A binder for this PqqD family protein from Streptomyces faces a surface of mixed chemistry. A strand offers backbone groups for hydrogen bonding, while hydrophobic side chains on that strand and the nearby helices lie close to acidic ones. The problem is to cover the greasy parts without leaving charged or polar groups stranded, and the binder here is a 124-residue nanobody. All structures and binding effects below are computed, not measured, and may be mistaken.

Target sequence: MSGTQQNVHTSVPTRRLDARVRNVRGQMMVAGPTQAFELSETAAFIWKQIDGSNTVAQIGRLLASEYEVDEQTAVEDTAEVIAELAASSVITLA

Starting nanobody: QVQLVESGGGLVQAGDSLRVSCAGSGFTFSRYIMGWFRQAPGKEREFVASIVSIHLMNYADSVRGRFTISRDNAESMMYLQMNSLKPEDTAVYYCAALRKSGGWLLNAEDADYWGQGTQVTVSS

Computed backbone of the complex, before any changes:
């Protein structure tokens, strides 16, 4: 049973202003303050939905629709990607 | 206990491709950041690539675009596909693991566990 804390799925990620994006050989690269890294096709789709308005759950539902996969699995996968991006200092959560 | 076992190393010519693998056991693979490091004779062990999940990867600049890291959590395997190999890639390649806790696996000091390594030799 979850407590009274905000569910991560209702959080709204926002790209940090200093995050930089480029494509190299069809792979999305995201650069944060200390490192750059490549995103999978799925993670790149998720990144594109991060606009300061979509919740994590909303992004997951878009992922599920785009790739015709189970919604609960897509929302959980989205939450994992978002947590990893936040840990890499390229997004913030509200 | 925790074991990391590398395989797939060998002798190849410059320009060839080679795939090395790391089999993990004794831990929940998906809870770890996995990575490849390498060490050439007389040099320090250096970062090659790491993978947080199938979604987020990092590469040393010297291998970016030539090497591809991947993982299969269901089989507890990590892979490094090495294309366009150069003599400078000659090294012992080590599998490393770091428990997920908000950090990245970028330096040898970050790793919780190491494999024993697999030799890759690229002749000119």

Residues are numbered sequentially along each chain, not by an antibody scheme.

In the starting model, the nanobody's CDR2 loop makes most of the contacts. Its H55 and M57 form backbone hydrogen bonds with target S40 and E38, and its L56 lies against target F37, L39, E84 and L85. From CDR3, W104 reaches target Q35, F37 and S88.

## Design 1: CDR3 positions 103 and 108

The mutations G103→S and A108→V are predicted to strengthen binding greatly. Neither position touches the target steadily, before or after. Nearby W104 shifts, however, trading its packing against target Q35 and F37 for E84 and A87 and gaining a backbone hydrogen bond to Q35. Binder H55 loses a hydrogen bond to target D77.

Serine is less flexible than glycine and valine is bulkier than alanine, so the pair may act by reshaping CDR3. Both mutations carry forward.

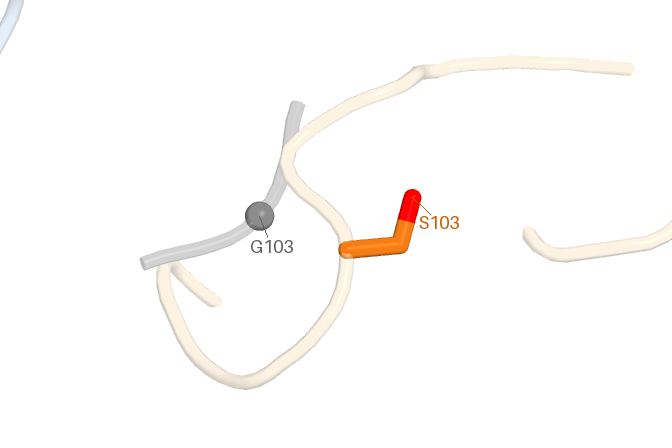
G103→S, with no target residue near enough to draw; close-ups show the old side chain in gray, the new in orange and target residues in blue. Throughout, dashed lines are the polar contacts of just the one model drawn; the discussion ignores those that don't recur across predictions.

## Design 2: proline at 57

Combining I54→V, M57→P and L105→I gives a far poorer predicted binder, with no reliable placement on the target. Previously, I54 grazed target S40, L105 rested on Q35 and M57 paired its backbone with E38. Proline lacks a backbone NH and could disrupt that pairing, though the other mutations may contribute.

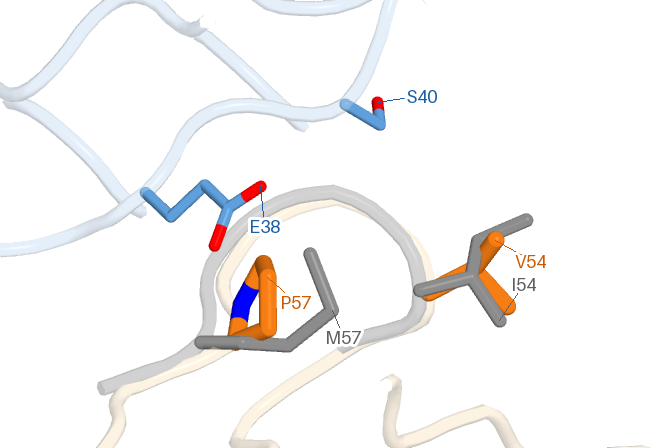
M57→P and I54→V, with target E38 and S40.

## Design 3: positions 52, 58 and 101

Together, V52→I, N58→S and S101→T are predicted to be beneficial. Isoleucine, one carbon larger than valine, keeps the contact with target E84 and also reaches F37. S58 retains the hydrogen bond that asparagine made to the target's A36 backbone and adds one to Q35. Position 101 has no steady contact either way, while binder H55 now nestles against target S40.

Better coverage of the aromatic ring and the added hydrogen bond are both plausible reasons. All three mutations are kept, making this the best design so far.

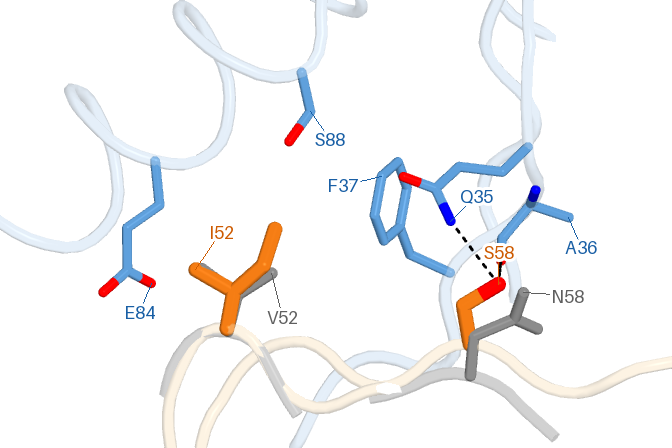
V52→I and N58→S, with target Q35, A36, F37, E84 and S88.

## Design 4: three consecutive CDR2 residues

H55→S, L56→K and M57→K are predicted to be highly deleterious, and the complex can no longer be modelled with confidence. Serine is probably too small to replace H55 against target T42, A43 and V81. Lysine at 56 would bring a charge to hydrophobic F37, L39 and L85, a likely cost even with E84 nearby. Whether K57 preserves the backbone pairing is unknown.

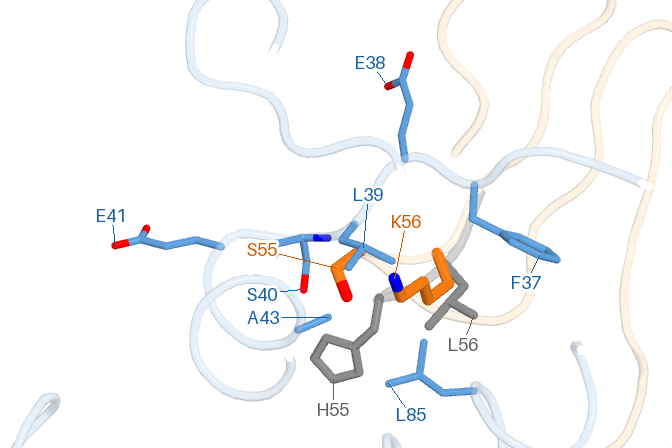
H55→S and L56→K laid onto the earlier pose, with target residues including F37, L39, S40, A43 and L85.

## Design 5: glutamate at 57

Predicted binding weakens sharply with I52→V and M57→E. E57 keeps the backbone hydrogen bond to target E38, but puts its own negative charge close to that glutamate. V52 no longer reaches target F37, and binder H55 loses its packing against S40. Repulsion and lost hydrophobic contact may both be at work.

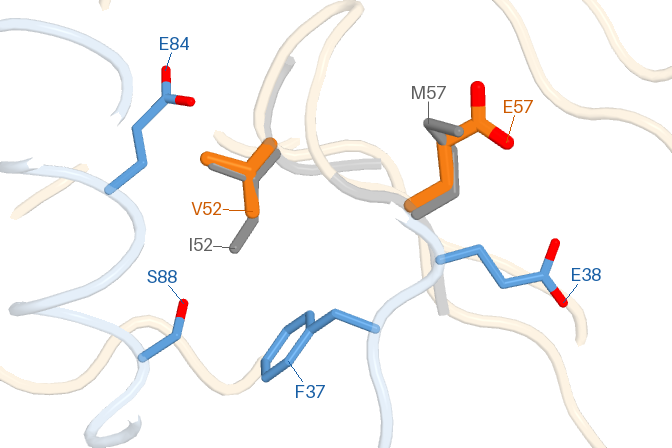
M57→E and I52→V, with target F37, E38, E84 and S88.

## Design 6: positions 52, 55 and 59

With I52→N, H55→I and Y59→N, the nanobody is a much poorer predicted binder and its position is uncertain. Asparagine puts a polar group where I52 met target F37, and isoleucine has no side-chain group to hydrogen bond with S40. N59 also gives up the ring that lay against target E38. Any of these could matter.

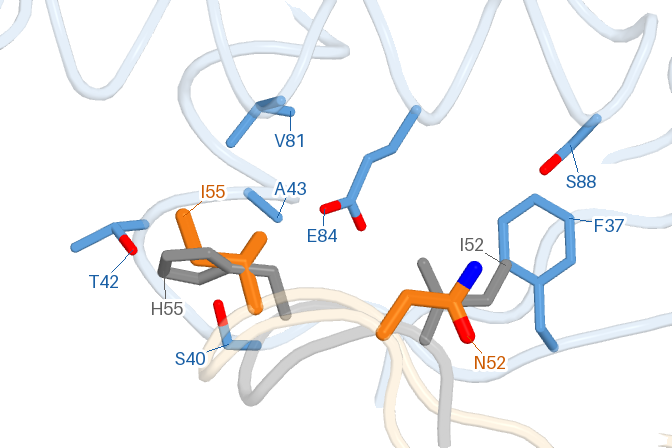
H55→I and I52→N, with target residues including F37, S40, T42, V81 and E84.

## Design 7: basic residues in CDR2

S50→G, S53→K and Y59→R are predicted to weaken binding greatly, leaving no trustworthy model of the complex. S50 only brushed target Q35, but S53 hydrogen bonded to E84 and Y59 leaned on E38. Positive charges might seem suited to those glutamates, yet long side chains may not fit where a small hydroxyl and a flat ring did.

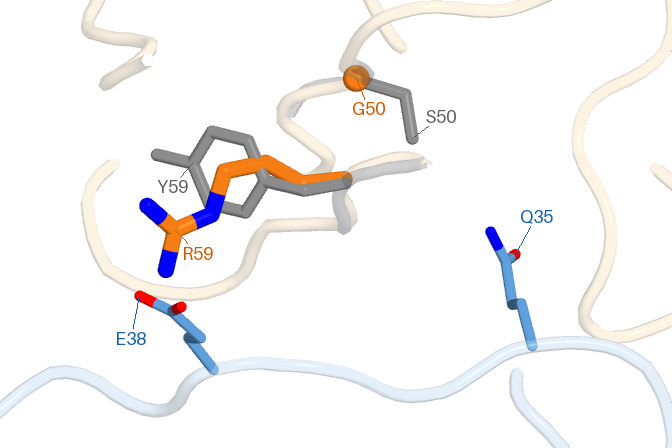
Y59→R and S50→G laid onto the earlier pose, with target Q35 and E38.

## Design 8: tryptophan at 59

The pair I52→V and Y59→W is predicted to be strongly deleterious. V52 again loses target F37, while tryptophan sits against E38 as tyrosine did. Valine was present in design 1, which trails the best design so far by a smaller margin, so the larger ring may carry its own cost. The contacts do not show one.

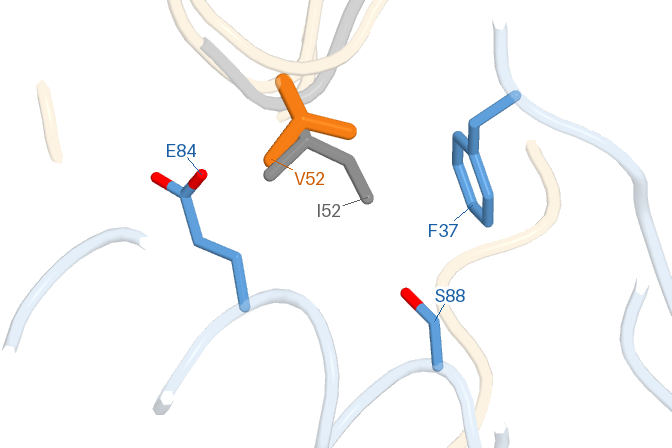
I52→V, with target F37, E84 and S88.

## Design 9: arginine at 55 and 100

A far poorer predicted binder results from H55→R, K100→R and L105→A, with no dependable binding geometry. Arginine is long and charged, and may not fit the histidine's place among target S40, T42, A43 and V81. Alanine also trims the side chain that covered target T34 and Q35. K100 had only a marginal contact with E84.

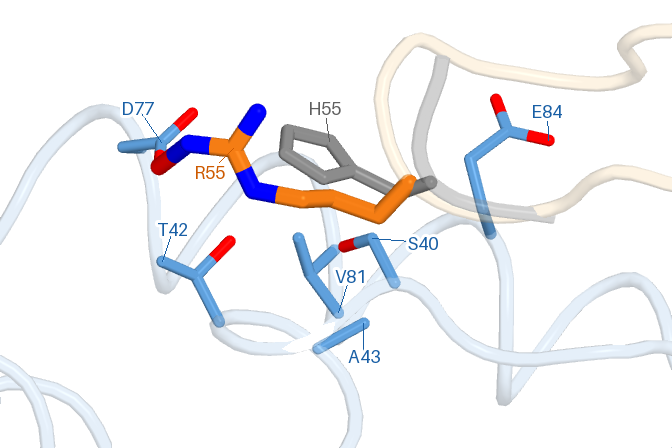
H55→R, with target S40, T42, A43, D77, V81 and E84.

## Design 10: smaller side chains

I52→T, Y59→G and L105→T are predicted to weaken binding severely, and no convincing complex emerges. The original residues covered target F37 and E84, E38, and T34 and Q35, respectively. Shrinking them all at once probably removes too much contact surface.

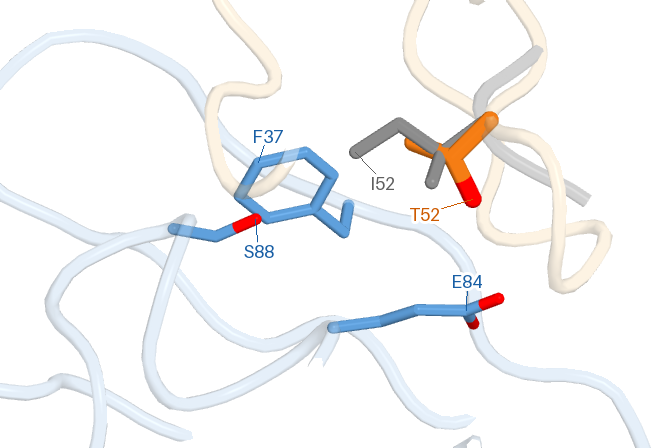
I52→T laid onto the earlier pose, with target F37, E84 and S88.

## Design 11: arginine at 52

The combination of I52→R, S58→N and S103→E is predicted to be deleterious. R52 forms a salt bridge with target E84, as does binder K100, but position 52 loses F37. N58 makes the same hydrogen bonds as serine, and E103 has no steady contact. Binder W104 moves from target E84 and A87 back to Q35 and F37, and L105 loses Q35.

The new salt bridges apparently do not make up for the altered packing, perhaps because charged groups pay to shed their water.

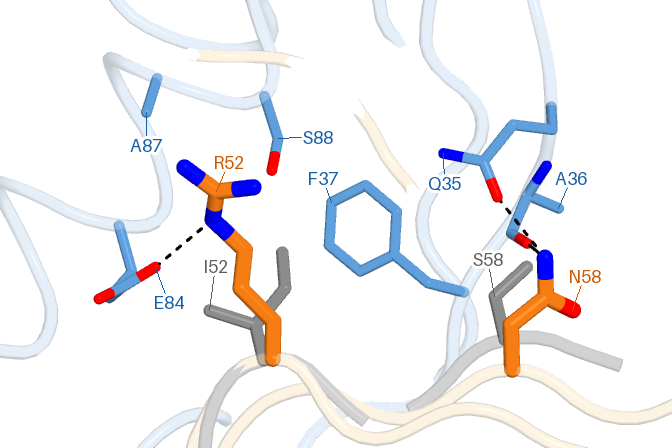
I52→R and S58→N, with target residues including Q35, A36, F37 and E84.

## Design 12: positions 56 and 105

L56→M with L105→E is predicted to be neutral. Methionine, flexible and similar in size to leucine, touches the same target residues: F37, L39, E84 and L85. E105 stays against target Q35 and swaps packing on T34 for a hydrogen bond, which suits this polar loop. Both substitutions seem tolerated, although opposing effects could cancel. Neither is carried forward.

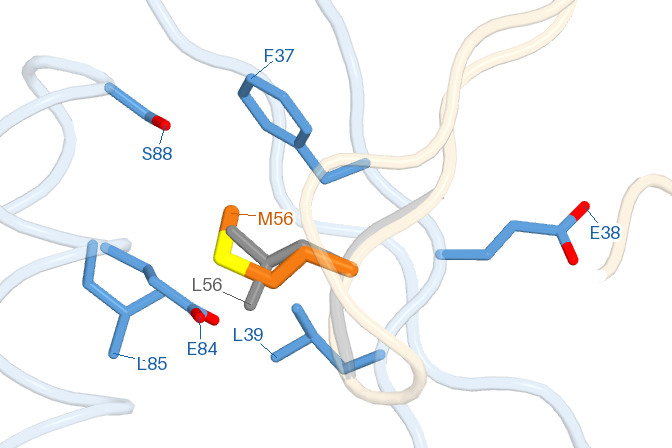
L56→M, with target residues including F37, L39, E84 and L85.

## Design 13: tyrosine at 55

Pairing H55→Y with Y59→V makes a much poorer predicted binder. Y55 keeps the backbone pairing with target S40 and contact with T42 and V81. It extends to E80 and hydrogen bonds to D77, but loses A43 and the other interactions with S40. V59 hardly reaches target E38. The contacts given up may be worth more than those gained.

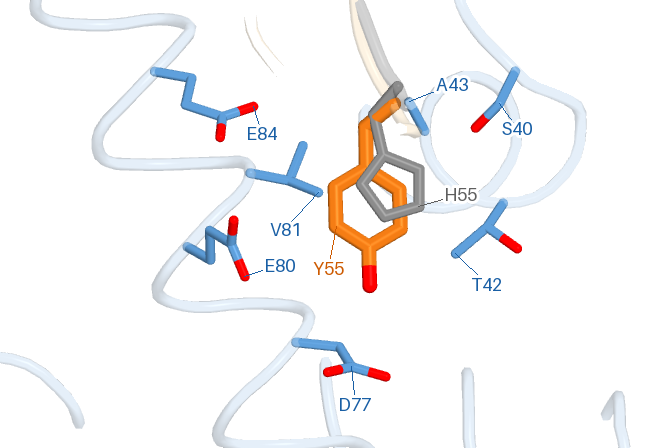
H55→Y, with target residues including S40, A43, D77, E80 and V81.

## Design 14: positions 56, 59 and 104

L56→V, Y59→K and W104→I are predicted to be highly deleterious. The shorter V56 falls short of target L85. I104 keeps target A87 and exchanges E84 for F37 and S88, while binder L105 loses Q35. K59 adds a salt bridge to its contact with target E38, but that is apparently too little to offset the other changes.

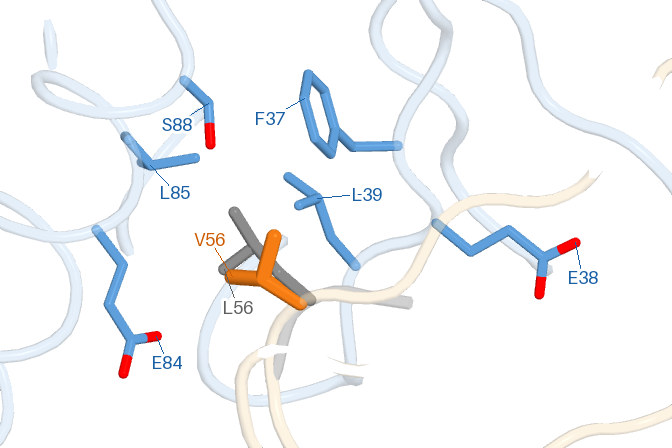
L56→V, with target residues including F37, L39, E84 and L85.

## Design 15: positions 53, 56 and 105

Predicted binding is far weaker with S53→M, L56→V and L105→F, and the model cannot place the nanobody with any certainty. Methionine lacks the hydroxyl that suits a hydrogen bond to target E84, and valine may again miss L85. Phenylalanine adds bulk beside target T34 and Q35, with unknown effect.

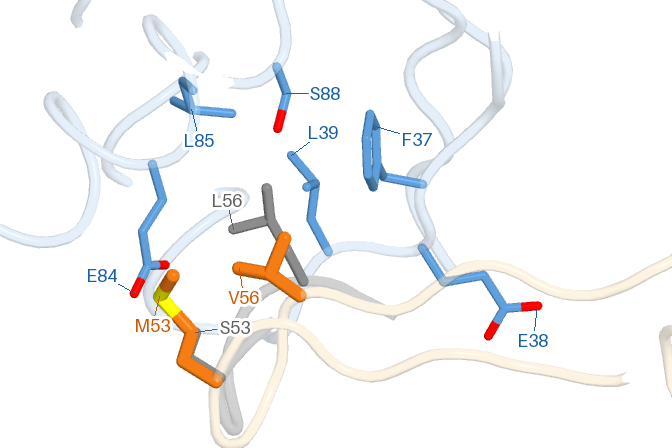
L56→V and S53→M laid onto the earlier pose, with target residues including F37, L39, E84 and L85.

## Design 16: asparagine at 55

I52→M and H55→N are predicted to weaken binding considerably. N55 preserves the hydrogen bonds to target S40 and most of histidine's packing, but misses T42. M52 touches target E84 without reaching F37. Binder W104 shifts from E84 and A87 to F37, and L105 loses Q35. Keeping the hydrogen bonds seems insufficient when the surrounding shapes change.

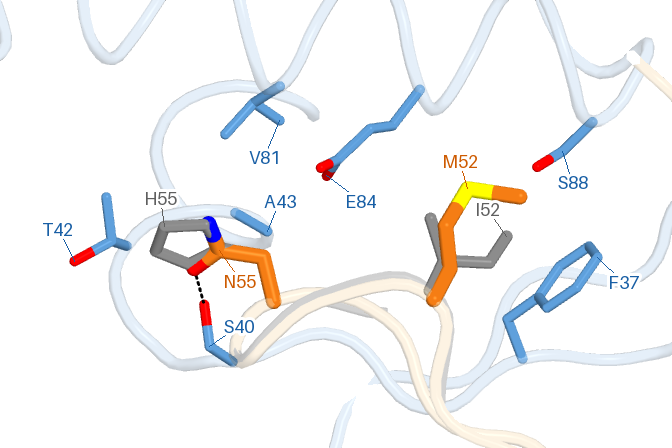
H55→N and I52→M, with target residues including F37, S40, T42, V81 and E84.

## What this target wants

The best overall is design 3, a far better predicted binder than the start, with a confidently modelled interface. It carries V52→I, N58→S, S101→T, G103→S and A108→V.

Final nanobody: QVQLVESGGGLVQAGDSLRVSCAGSGFTFSRYIMGWFRQAPGKEREFVASIISIHLMSYADSVRGRFTISRDNAESMMYLQMNSLKPEDTAVYYCAALRKTGSWLLNVEDADYWGQGTQVTVSS

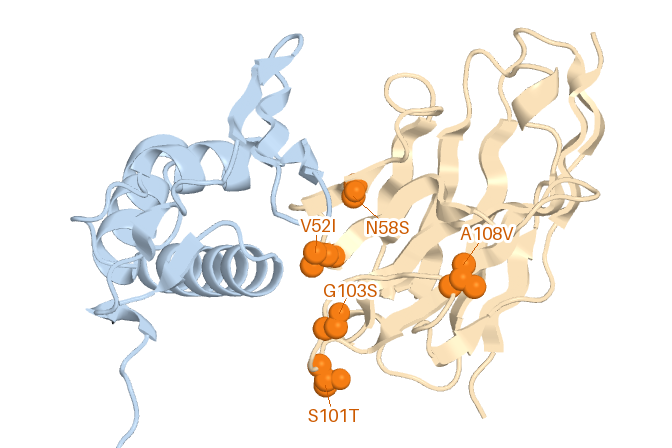
The final complex, with the target in pale blue, the binder in pale orange and the side chains that differ from the start as orange spheres.

Because mutations came in groups, preferences at single positions are inferences. The predictions favor a CDR2 that pairs its backbone with target S40 and E38 through positions 55 and 57. Around that pairing, they favor isoleucine at 52 to reach target F37, and leucine or methionine at 56 to span F37, L39 and L85. Histidine at 55 combines hydrogen bonding with a fit against target T42, A43 and V81.

Small hydroxyl side chains suit binder positions 53 and 58, facing target E84 and Q35. Tyrosine is favored at 59 against target E38, which also forms a salt bridge with framework R64 in the final model. In CDR3, the predictions favor W104 against target E84 and A87, possibly positioned by S103 and V108, while 105 appears to accept leucine or glutamate.

They disfavor proline or a negative charge at 57, smaller or polar residues at 52 and 56, and replacing H55 or Y59. Although the site is acidic, no design that adds positive charge to CDR2 improves predicted binding, even when salt bridges form.